# Side-chain substitutions in a minibinder against a SgcJ/EcaC family oxidoreductase

This site on the SgcJ/EcaC family oxidoreductase of a Chitinophagaceae bacterium posed a problem of mixed chemistry. A binder had to cover hydrophobic strand residues, a helix rich in glycine and alanine, and an aromatic loop, while accommodating the polar groups around them.

Target sequence: MKSILLTITAFTLLTMSTLAQTSTGTDDTQIRELVKTIEDGWAKKDGTLFAKPFAEDADYVVINGMYIKGRKAIAGGHQAIFDSFYKETNIKTEVQSIRYIRPDIAIAHFTSHMTGTSNGQKVDAKGRITITAEKTATGWGIVAFQNTSIQENPGR

Starting binder sequence: MSDKELEEKLEKLMEQLRELAKKNPEVVRSALVLILAAARNGDMTPEEIVEILQQIVKSLKKR

Predicted structure:
């Protein structure tokens, strides 16, 4: 009786550990590095660096509901705005949450706060971004990205 | 700038964008999408939009 119960308890604990496939500190660090690279790309006005975290075929949903398909287009489009409209702006990011729906699939939310000057006007804009990230043989990458505006004046 | 001058600049820019799009259509589209997103947020004038389009054409030709 006691030996059987101990065996069942040990098996249950082992199966719970196996079923509780958790992220490692390495996974969290890598996903946070994707977000940091986006911020660094903006700071350096480097569209290629900005887009480096994205998968080759990533979906990028823009704040107005349109979208951009693929790393090359994300890089080229952002390079163009960094050379022009947003050349005197920066973003500050903050990761809010990382959730693993599979060991190799994560959903993360982060905020982005853009400040600076655009066409002589002060910029102060906030967004909340949702990303879907996928781990492949080369590491974590962003397969889907959606930017949603955080409204300072909700009655607008 | 007059409305005529603005229209002439825009026509020239659209021709330049069509030529650039032959090589990299998705990049040109991406830049236009990002301008449209910014314009909705920033209340840009037609003159400001044309100025930004000129800068974008210059950037895309340089790269």
């Amino acid at each position: 009786m006691k030996s059987i119960l101990l065996t069942i308890t040990a098996f249950t604990l082992l199966t719970m550990s196996t079923l509780a496939q958790t992220s490692t500190g390495t996974d969290d660090t890598q996903i946070r590095e994707l977000v940091k690279t986006i911020e660094d790309g903006w700071a350096k006005k480097d569209g290629t660096l900005f887009a480096k975290p994205f998968a080759e075929d990533a979906d990028y949903v823009v704040i107005n509901g349109m979208y951009i398909k693929g790393r090359k287009a994300i890089a080229g489009g952002h390079q163009a705005i960094f050379d022009s409209f947003y050349k005197e702006t920066n973003i500050k990011t903050e990761v809010q949450s990382i959730r693993y729906i599979r060991p190799d699939i994560a959903i993360a939310h982060f905020t982005s706060h853009m400040t600076g000057t655009s066409n002589g006007q002060k910029v102060d804009a906030k967004g909340r971004i949702t990303i879907t990230a996928e781990k492949t043989a080369t590491g974590w990458g962003i397969v889907a990205f959606q930017n949603t505006s955080i409204q300072e004046n909700p009655g607008r | 700038m007059s409305d005529k001058e603005l229209e002439e600049k825009l026509e020239k820019l659209m021709e330049q964008l069509r030529e650039l799009a032959k090589k990299n259509p998705e990049v040109v589209r991406s830049a236009l999408v990002l301008i449209l997103a910014a314009a909705r947020n920033g209340d840009m004038t037609p003159e400001e939009i044309v100025e930004i389009l000129q800068q974008i054409v210059k950037s895309l030709k340089k790269r």

The 63-residue minibinder met the site mainly through its second and third helices. Each candidate was built from, and compared with, the best design so far, called the working design. All structures and changes in binding described here are computational predictions, not experimental observations.

## A31P, L36F and R63F

Binder A31 grazed target G77 and A80, binder L36 lay against target M66, and binder R63 touched target Q79 and formed a salt bridge with D83. The candidate underperformed in silico and was dropped. The proline sat closer against G77 and A80, F36 had no stable contact, and F63 shifted to target A75 and G76. The lost salt bridge or a proline within helix 2 could have been responsible.

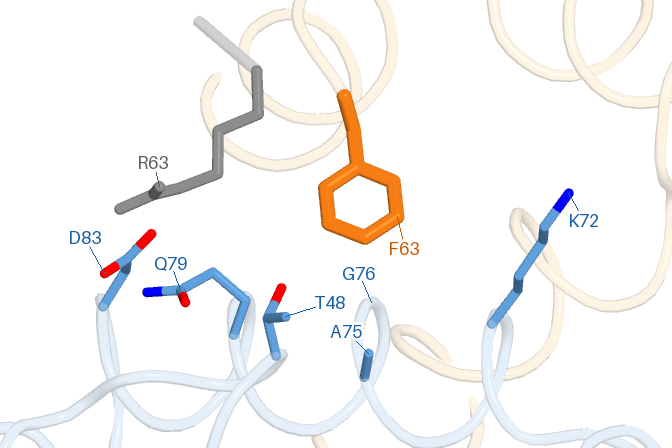
R63F, with the old side chain in gray, the new one in orange, and target residues including A75, G76, Q79 and D83 in blue. The close-ups each come from a single predicted structure, whose polar contacts are dashed; the text follows the consensus of the predictions, so the two can differ.

## V33L, L34Q and I52K

Binder V33 covered target V62, M66 and I68, while binder L34 nestled among target I68, G77, H78 and I81. On helix 3, I52 met target F85. The substitutions were predicted to weaken binding greatly and were discarded. No reliable bound arrangement emerged, plausibly because polar glutamine and charged lysine are costly to bury against nonpolar surface.

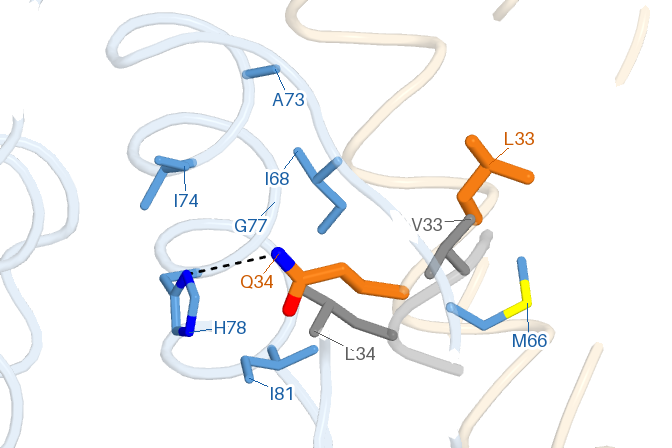
L34Q and V33L, shown with target M66, I68, G77, H78 and I81.

## M44Y

M44, in the binder loop between helices 2 and 3, had no lasting contact with the target. Tyrosine there was predicted to strengthen binding and entered the working design. It rested against target F85, suggesting that an aromatic ring helped cover this hydrophobic side chain. Binder I35, A37 and A38 also gained contacts with target I81, N64 and Y86, respectively, although binder L34 lost I81.

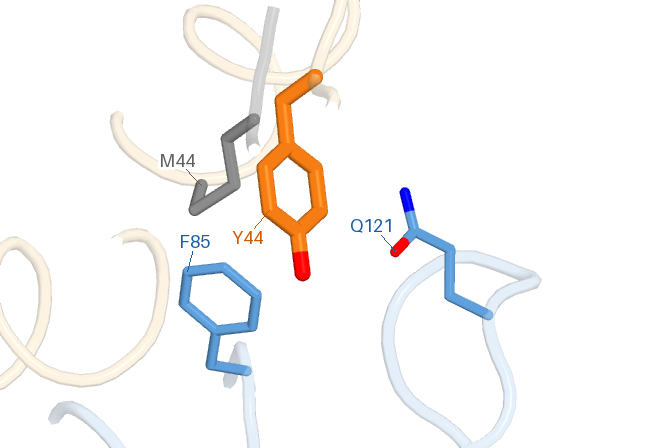
M44Y, shown with target F85 and Q121.

## A38L, A39F and L60F

On helix 2, binder A38 adjoined target F85 and Y86, and binder A39 also met F85. On helix 3, L60 only brushed target A80. Enlarging all three gave a candidate that underperformed badly in silico and was rejected. It could not be placed on the target with confidence; the alanine positions may have lacked room for larger groups.

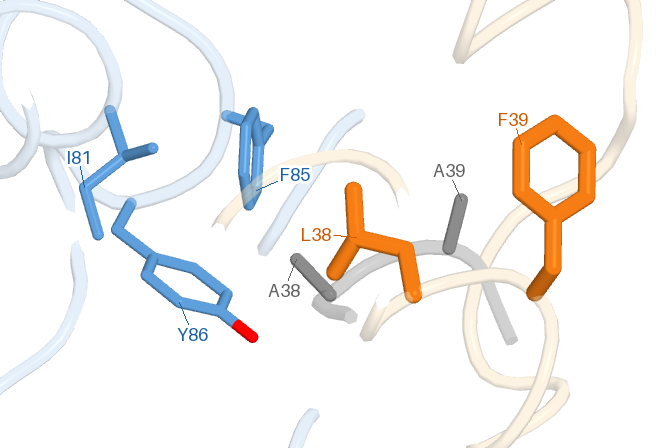
A38L and A39F, shown with target I81, F85 and Y86.

## I52P

Binder I52 lay against target F85 and N119. Proline was predicted to weaken binding, so isoleucine stayed. P52 retained F85 but not N119, and binder I35 and A39 lost their contacts with target I81 and F85. Because proline cannot donate a backbone hydrogen bond, it may have distorted helix 3, outweighing new hydrogen bonds from binder Y44 to target S118.

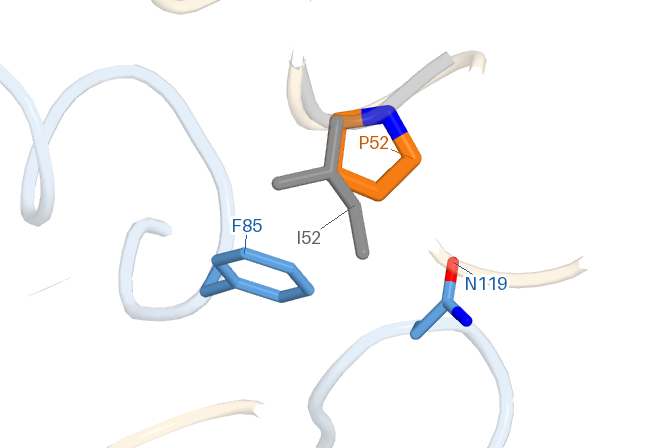
I52P beside target F85 and N119.

## A31S

Binder A31 faced the target helix, lightly touching G77 and A80. The serine candidate underperformed in silico and was set aside. S31 skimmed the same residues and target G76, and hydrogen bonds appeared elsewhere, so the contacts did not explain the loss. Possibly the hydroxyl gave up water without finding a partner, or serine supported the helix less well.

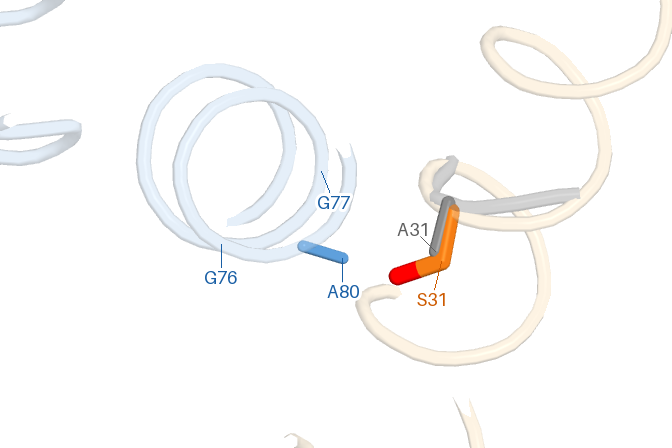
A31S opposite target G76, G77 and A80.

## N24S, A31I and E48K

Binder loop residue N24 grazed target K72, binder A31 brushed target G77 and A80, and E48 on helix 3 had no stable partner. Together the substitutions were predicted to weaken binding, and none was kept. Neither S24 nor K48 engaged the target. I31 pressed against A80, while binder V27, I35 and A37 lost contacts, as might happen if the branched side chain wedged the helices apart.

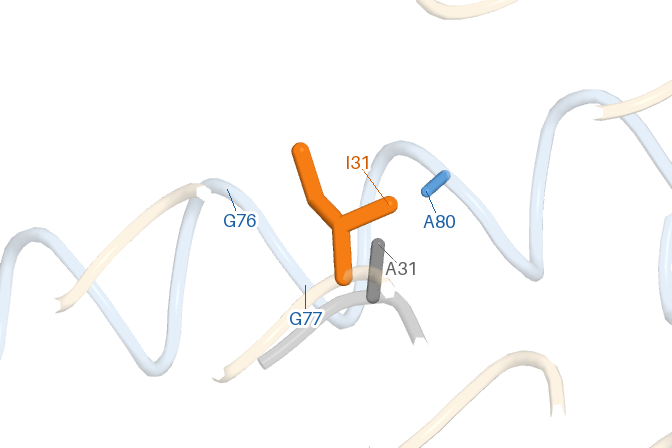
A31I opposite target G76, G77 and A80.

## E26S, V33F and K62E

Binder V33 sat on the target strand residues V62, M66 and I68. Binder E26 just reached target A73, and binder K62 made no persistent contact. This candidate underperformed in silico and went no further. S26 and E62 were as peripheral as their predecessors, whereas F33 kept M66 but traded V62 and I68 for target Y67. The ring was perhaps too large for valine's niche, though its effect was not isolated.

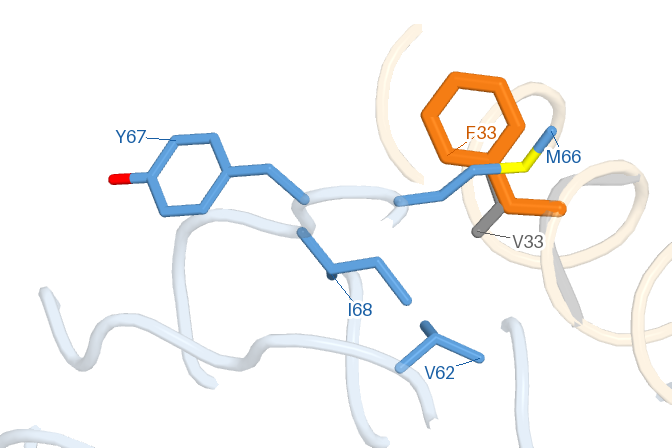
V33F with target V62, M66, Y67 and I68.

## L36I, A37N and R63Q

In the working design, L36 only skimmed target N64 and M66, and binder A37 met N64. The binder's terminal R63 touched target Q79 and paired with D83. The substitutions were predicted to strengthen binding greatly, and all three were carried forward.

I36 settled against M66. N37 contacted target V62 and N64 and hydrogen-bonded to the N64 backbone, while Q63 kept Q79 and bonded to the backbone of target G76. Closer nonpolar contact and amides matched to exposed backbone probably outweighed the lost salt bridge, but no single substitution could be credited.

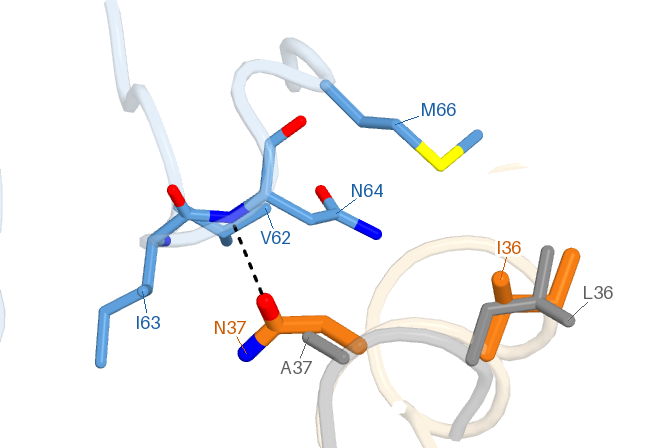
A37N and L36I with target V62, I63, N64 and M66.

## V33A, L34R and R40Q

Binder V33 still covered target V62, M66 and I68, binder L34 met target I68, G77 and H78, and binder R40 leaned on target I63. The candidate underperformed severely in silico and was discarded. No dependable complex was obtained. Shrinking one central hydrophobic residue while charging its neighbor likely disrupted the core of the interface.

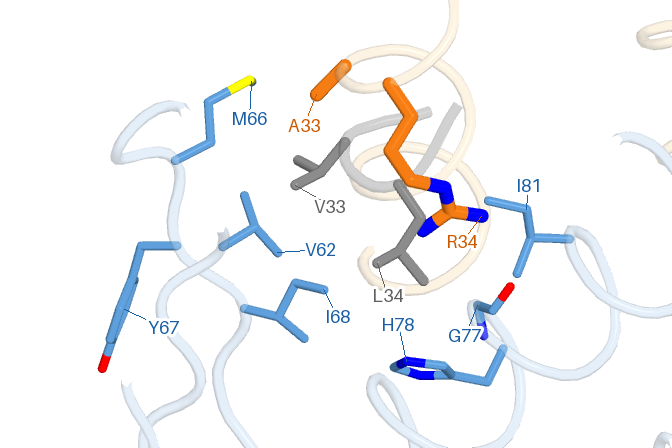
L34R and V33A, overlaid on the working design's pose, with target V62, M66, I68, G77 and H78.

## Y44S

Binder Y44 lay against target F85. Serine was predicted to weaken binding sharply, so tyrosine remained. S44 formed a hydrogen bond with target N119 but no longer reached F85, and several helix 2 contacts lapsed. A small polar group evidently could not replace the ring, consistent with the earlier gain from M44Y.

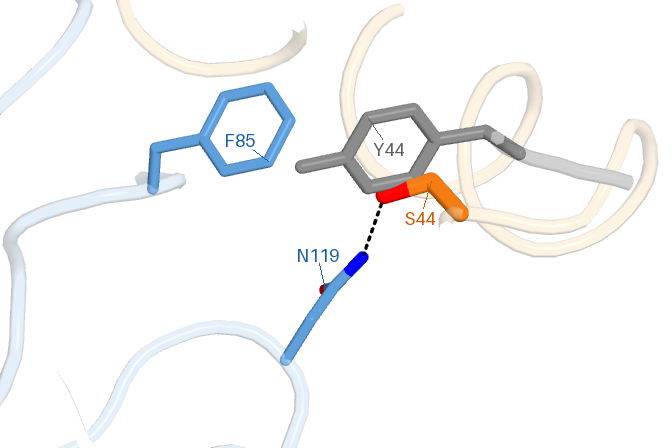
Y44S with target F85 and N119.

## I52H and I56L

On helix 3, binder I52 contacted target F85, and binder I56 grazed target A80 and S84. Predicted binding was essentially unchanged, and the working design stood. H52 kept F85, added S84 and hydrogen-bonded to target S118 and N119, while L56 rested on A80. Position 52 thus tolerated a polar residue, although the new bonds may only have repaid the cost of shedding water.

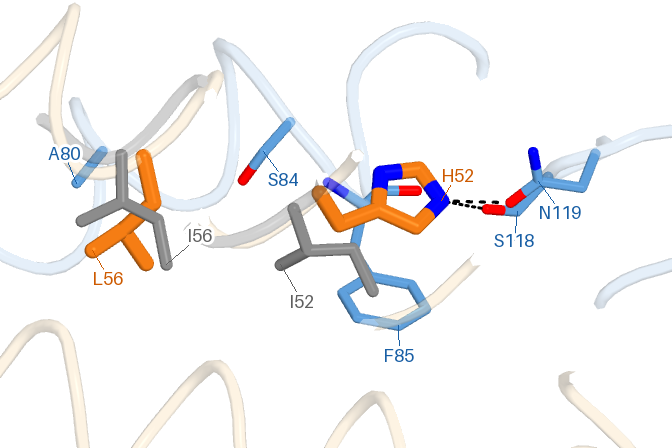
I52H and I56L with target A80, S84, F85, S118 and N119.

## V27Y

Binder V27, near the start of helix 2, touched target K72 and G76. The tyrosine candidate underperformed by a wide margin in silico and was rejected. Y27 touched the same residues. Binder I35, N37 and R40 lost interactions, but the latter two had also done so in the preceding candidate without harm. The contacts left the size of the loss unexplained; crowding against the target helix was one possibility.

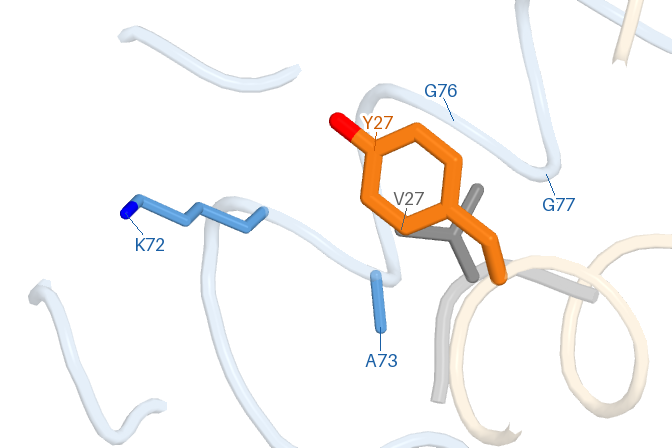
V27Y with target K72, A73, G76 and G77.

## L10M and R40Q

Binder L10, on helix 1, had no regular contact with the target, and binder R40 lay against target I63. The candidate performed about as well as the working design in silico and was not adopted. M10 stayed out of the interface, and Q40 exchanged I63 for a hydrogen bond to target N64, suggesting that a positive charge was dispensable here.

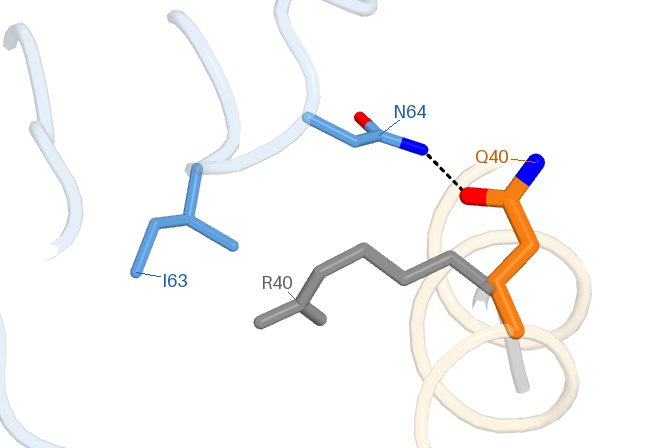
R40Q with target I63 and N64.

## S59N

Binder S59, late in helix 3, fitted against target A80 and D83 and hydrogen-bonded to the aspartate. Asparagine was predicted to weaken binding substantially and was not kept. N59 preserved a bond to D83 but lost A80, and binder Q55 parted from target S84. The longer side chain may have made that bond only by displacing helix 3.

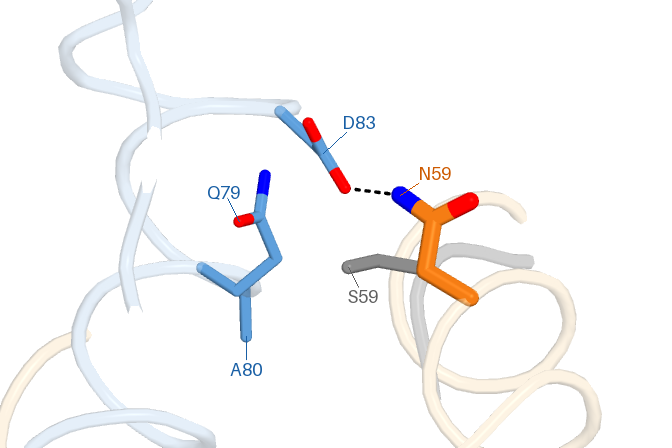
S59N with target Q79, A80 and D83.

## S30A and I52N

Binder S30 touched target I68 and A73 and hydrogen-bonded to the A73 backbone, while binder I52 met target F85. This pair outperformed the working design in silico and was carried forward. A30 kept both neighbors without the hydrogen bond. N52 lay against target S84 and F85 and bonded to the F85 backbone and to N119, and binder Y44 also engaged target S118 and N119. Alanine may have suited the helix and its nonpolar neighbors, and asparagine the polar target rim, but their contributions were not separated.

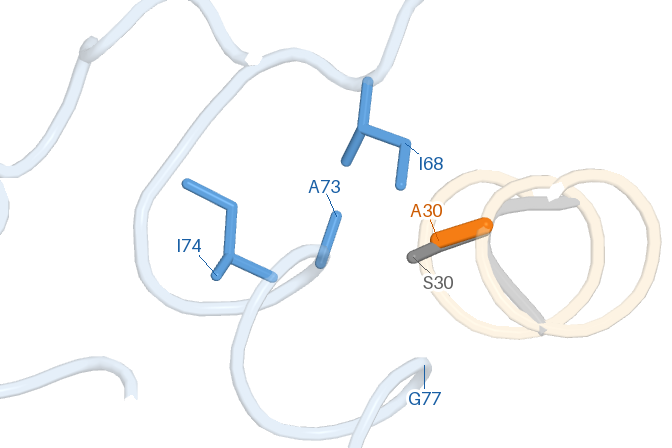
S30A with target I68, A73, I74 and G77.

## A31Q, I35F and I49E

Binder A31 lightly touched target G77 and A80, while binder I35 and I49, on helices 2 and 3, both met target F85. The substitutions were predicted to weaken binding greatly and were dropped. The binder's placement became uncertain. Added bulk on helix 2 or a carboxylate beside the F85 ring could each have spoiled the fit.

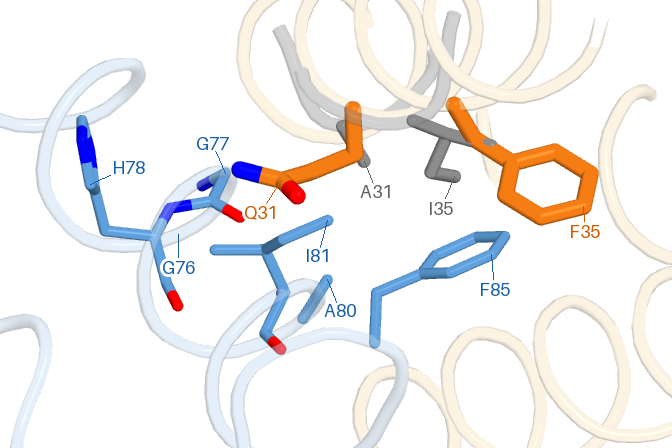
A31Q and I35F, overlaid on the working design's pose, with target G77, A80, I81 and F85.

## The design with S30A, L36I, A37N, M44Y, I52N and R63Q

The best design overall carried these six substitutions. It far outperformed the starting binder in silico, and its interface was predicted with confidence.

Final binder sequence: MSDKELEEKLEKLMEQLRELAKKNPEVVRAALVLIINAARNGDYTPEEIVENLQQIVKSLKKQ

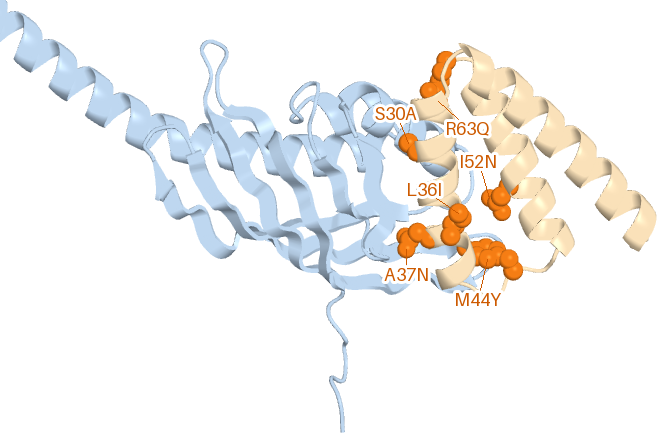
The final complex, with the target in pale blue, the binder in pale orange and side chains that differ from the start as orange spheres.

## What the predictions favored

The predictions favored a compact aliphatic center on helix 2. Binder V33 and I36 covered the target strands, L34 reached between target I68 and the helix, and alanines at binder positions 30, 31 and 38 lay where the chains approached closely. Target F85 formed a second anchor, surrounded by binder I35, A38, I49, I56 and the aromatic Y44, the residue best supported by single substitutions.

Around these patches, the favored design placed neutral polar groups: binder N37 by target N64, N52 between target F85 and N119, the small S59 at target D83, and Q63 at the target G76 backbone. The three amides arrived alongside other substitutions, so their individual value remained uncertain.

The predictions disfavored greater bulk at binder positions 27 and 59, serine at 31 or 44, and proline at 52. Combined substitutions also argued, less directly, against polar or charged residues at 34 and 49 and large ones at 31, 33, 35, 38 and 39. Additional hydrogen bonds alone did not ensure stronger predicted binding.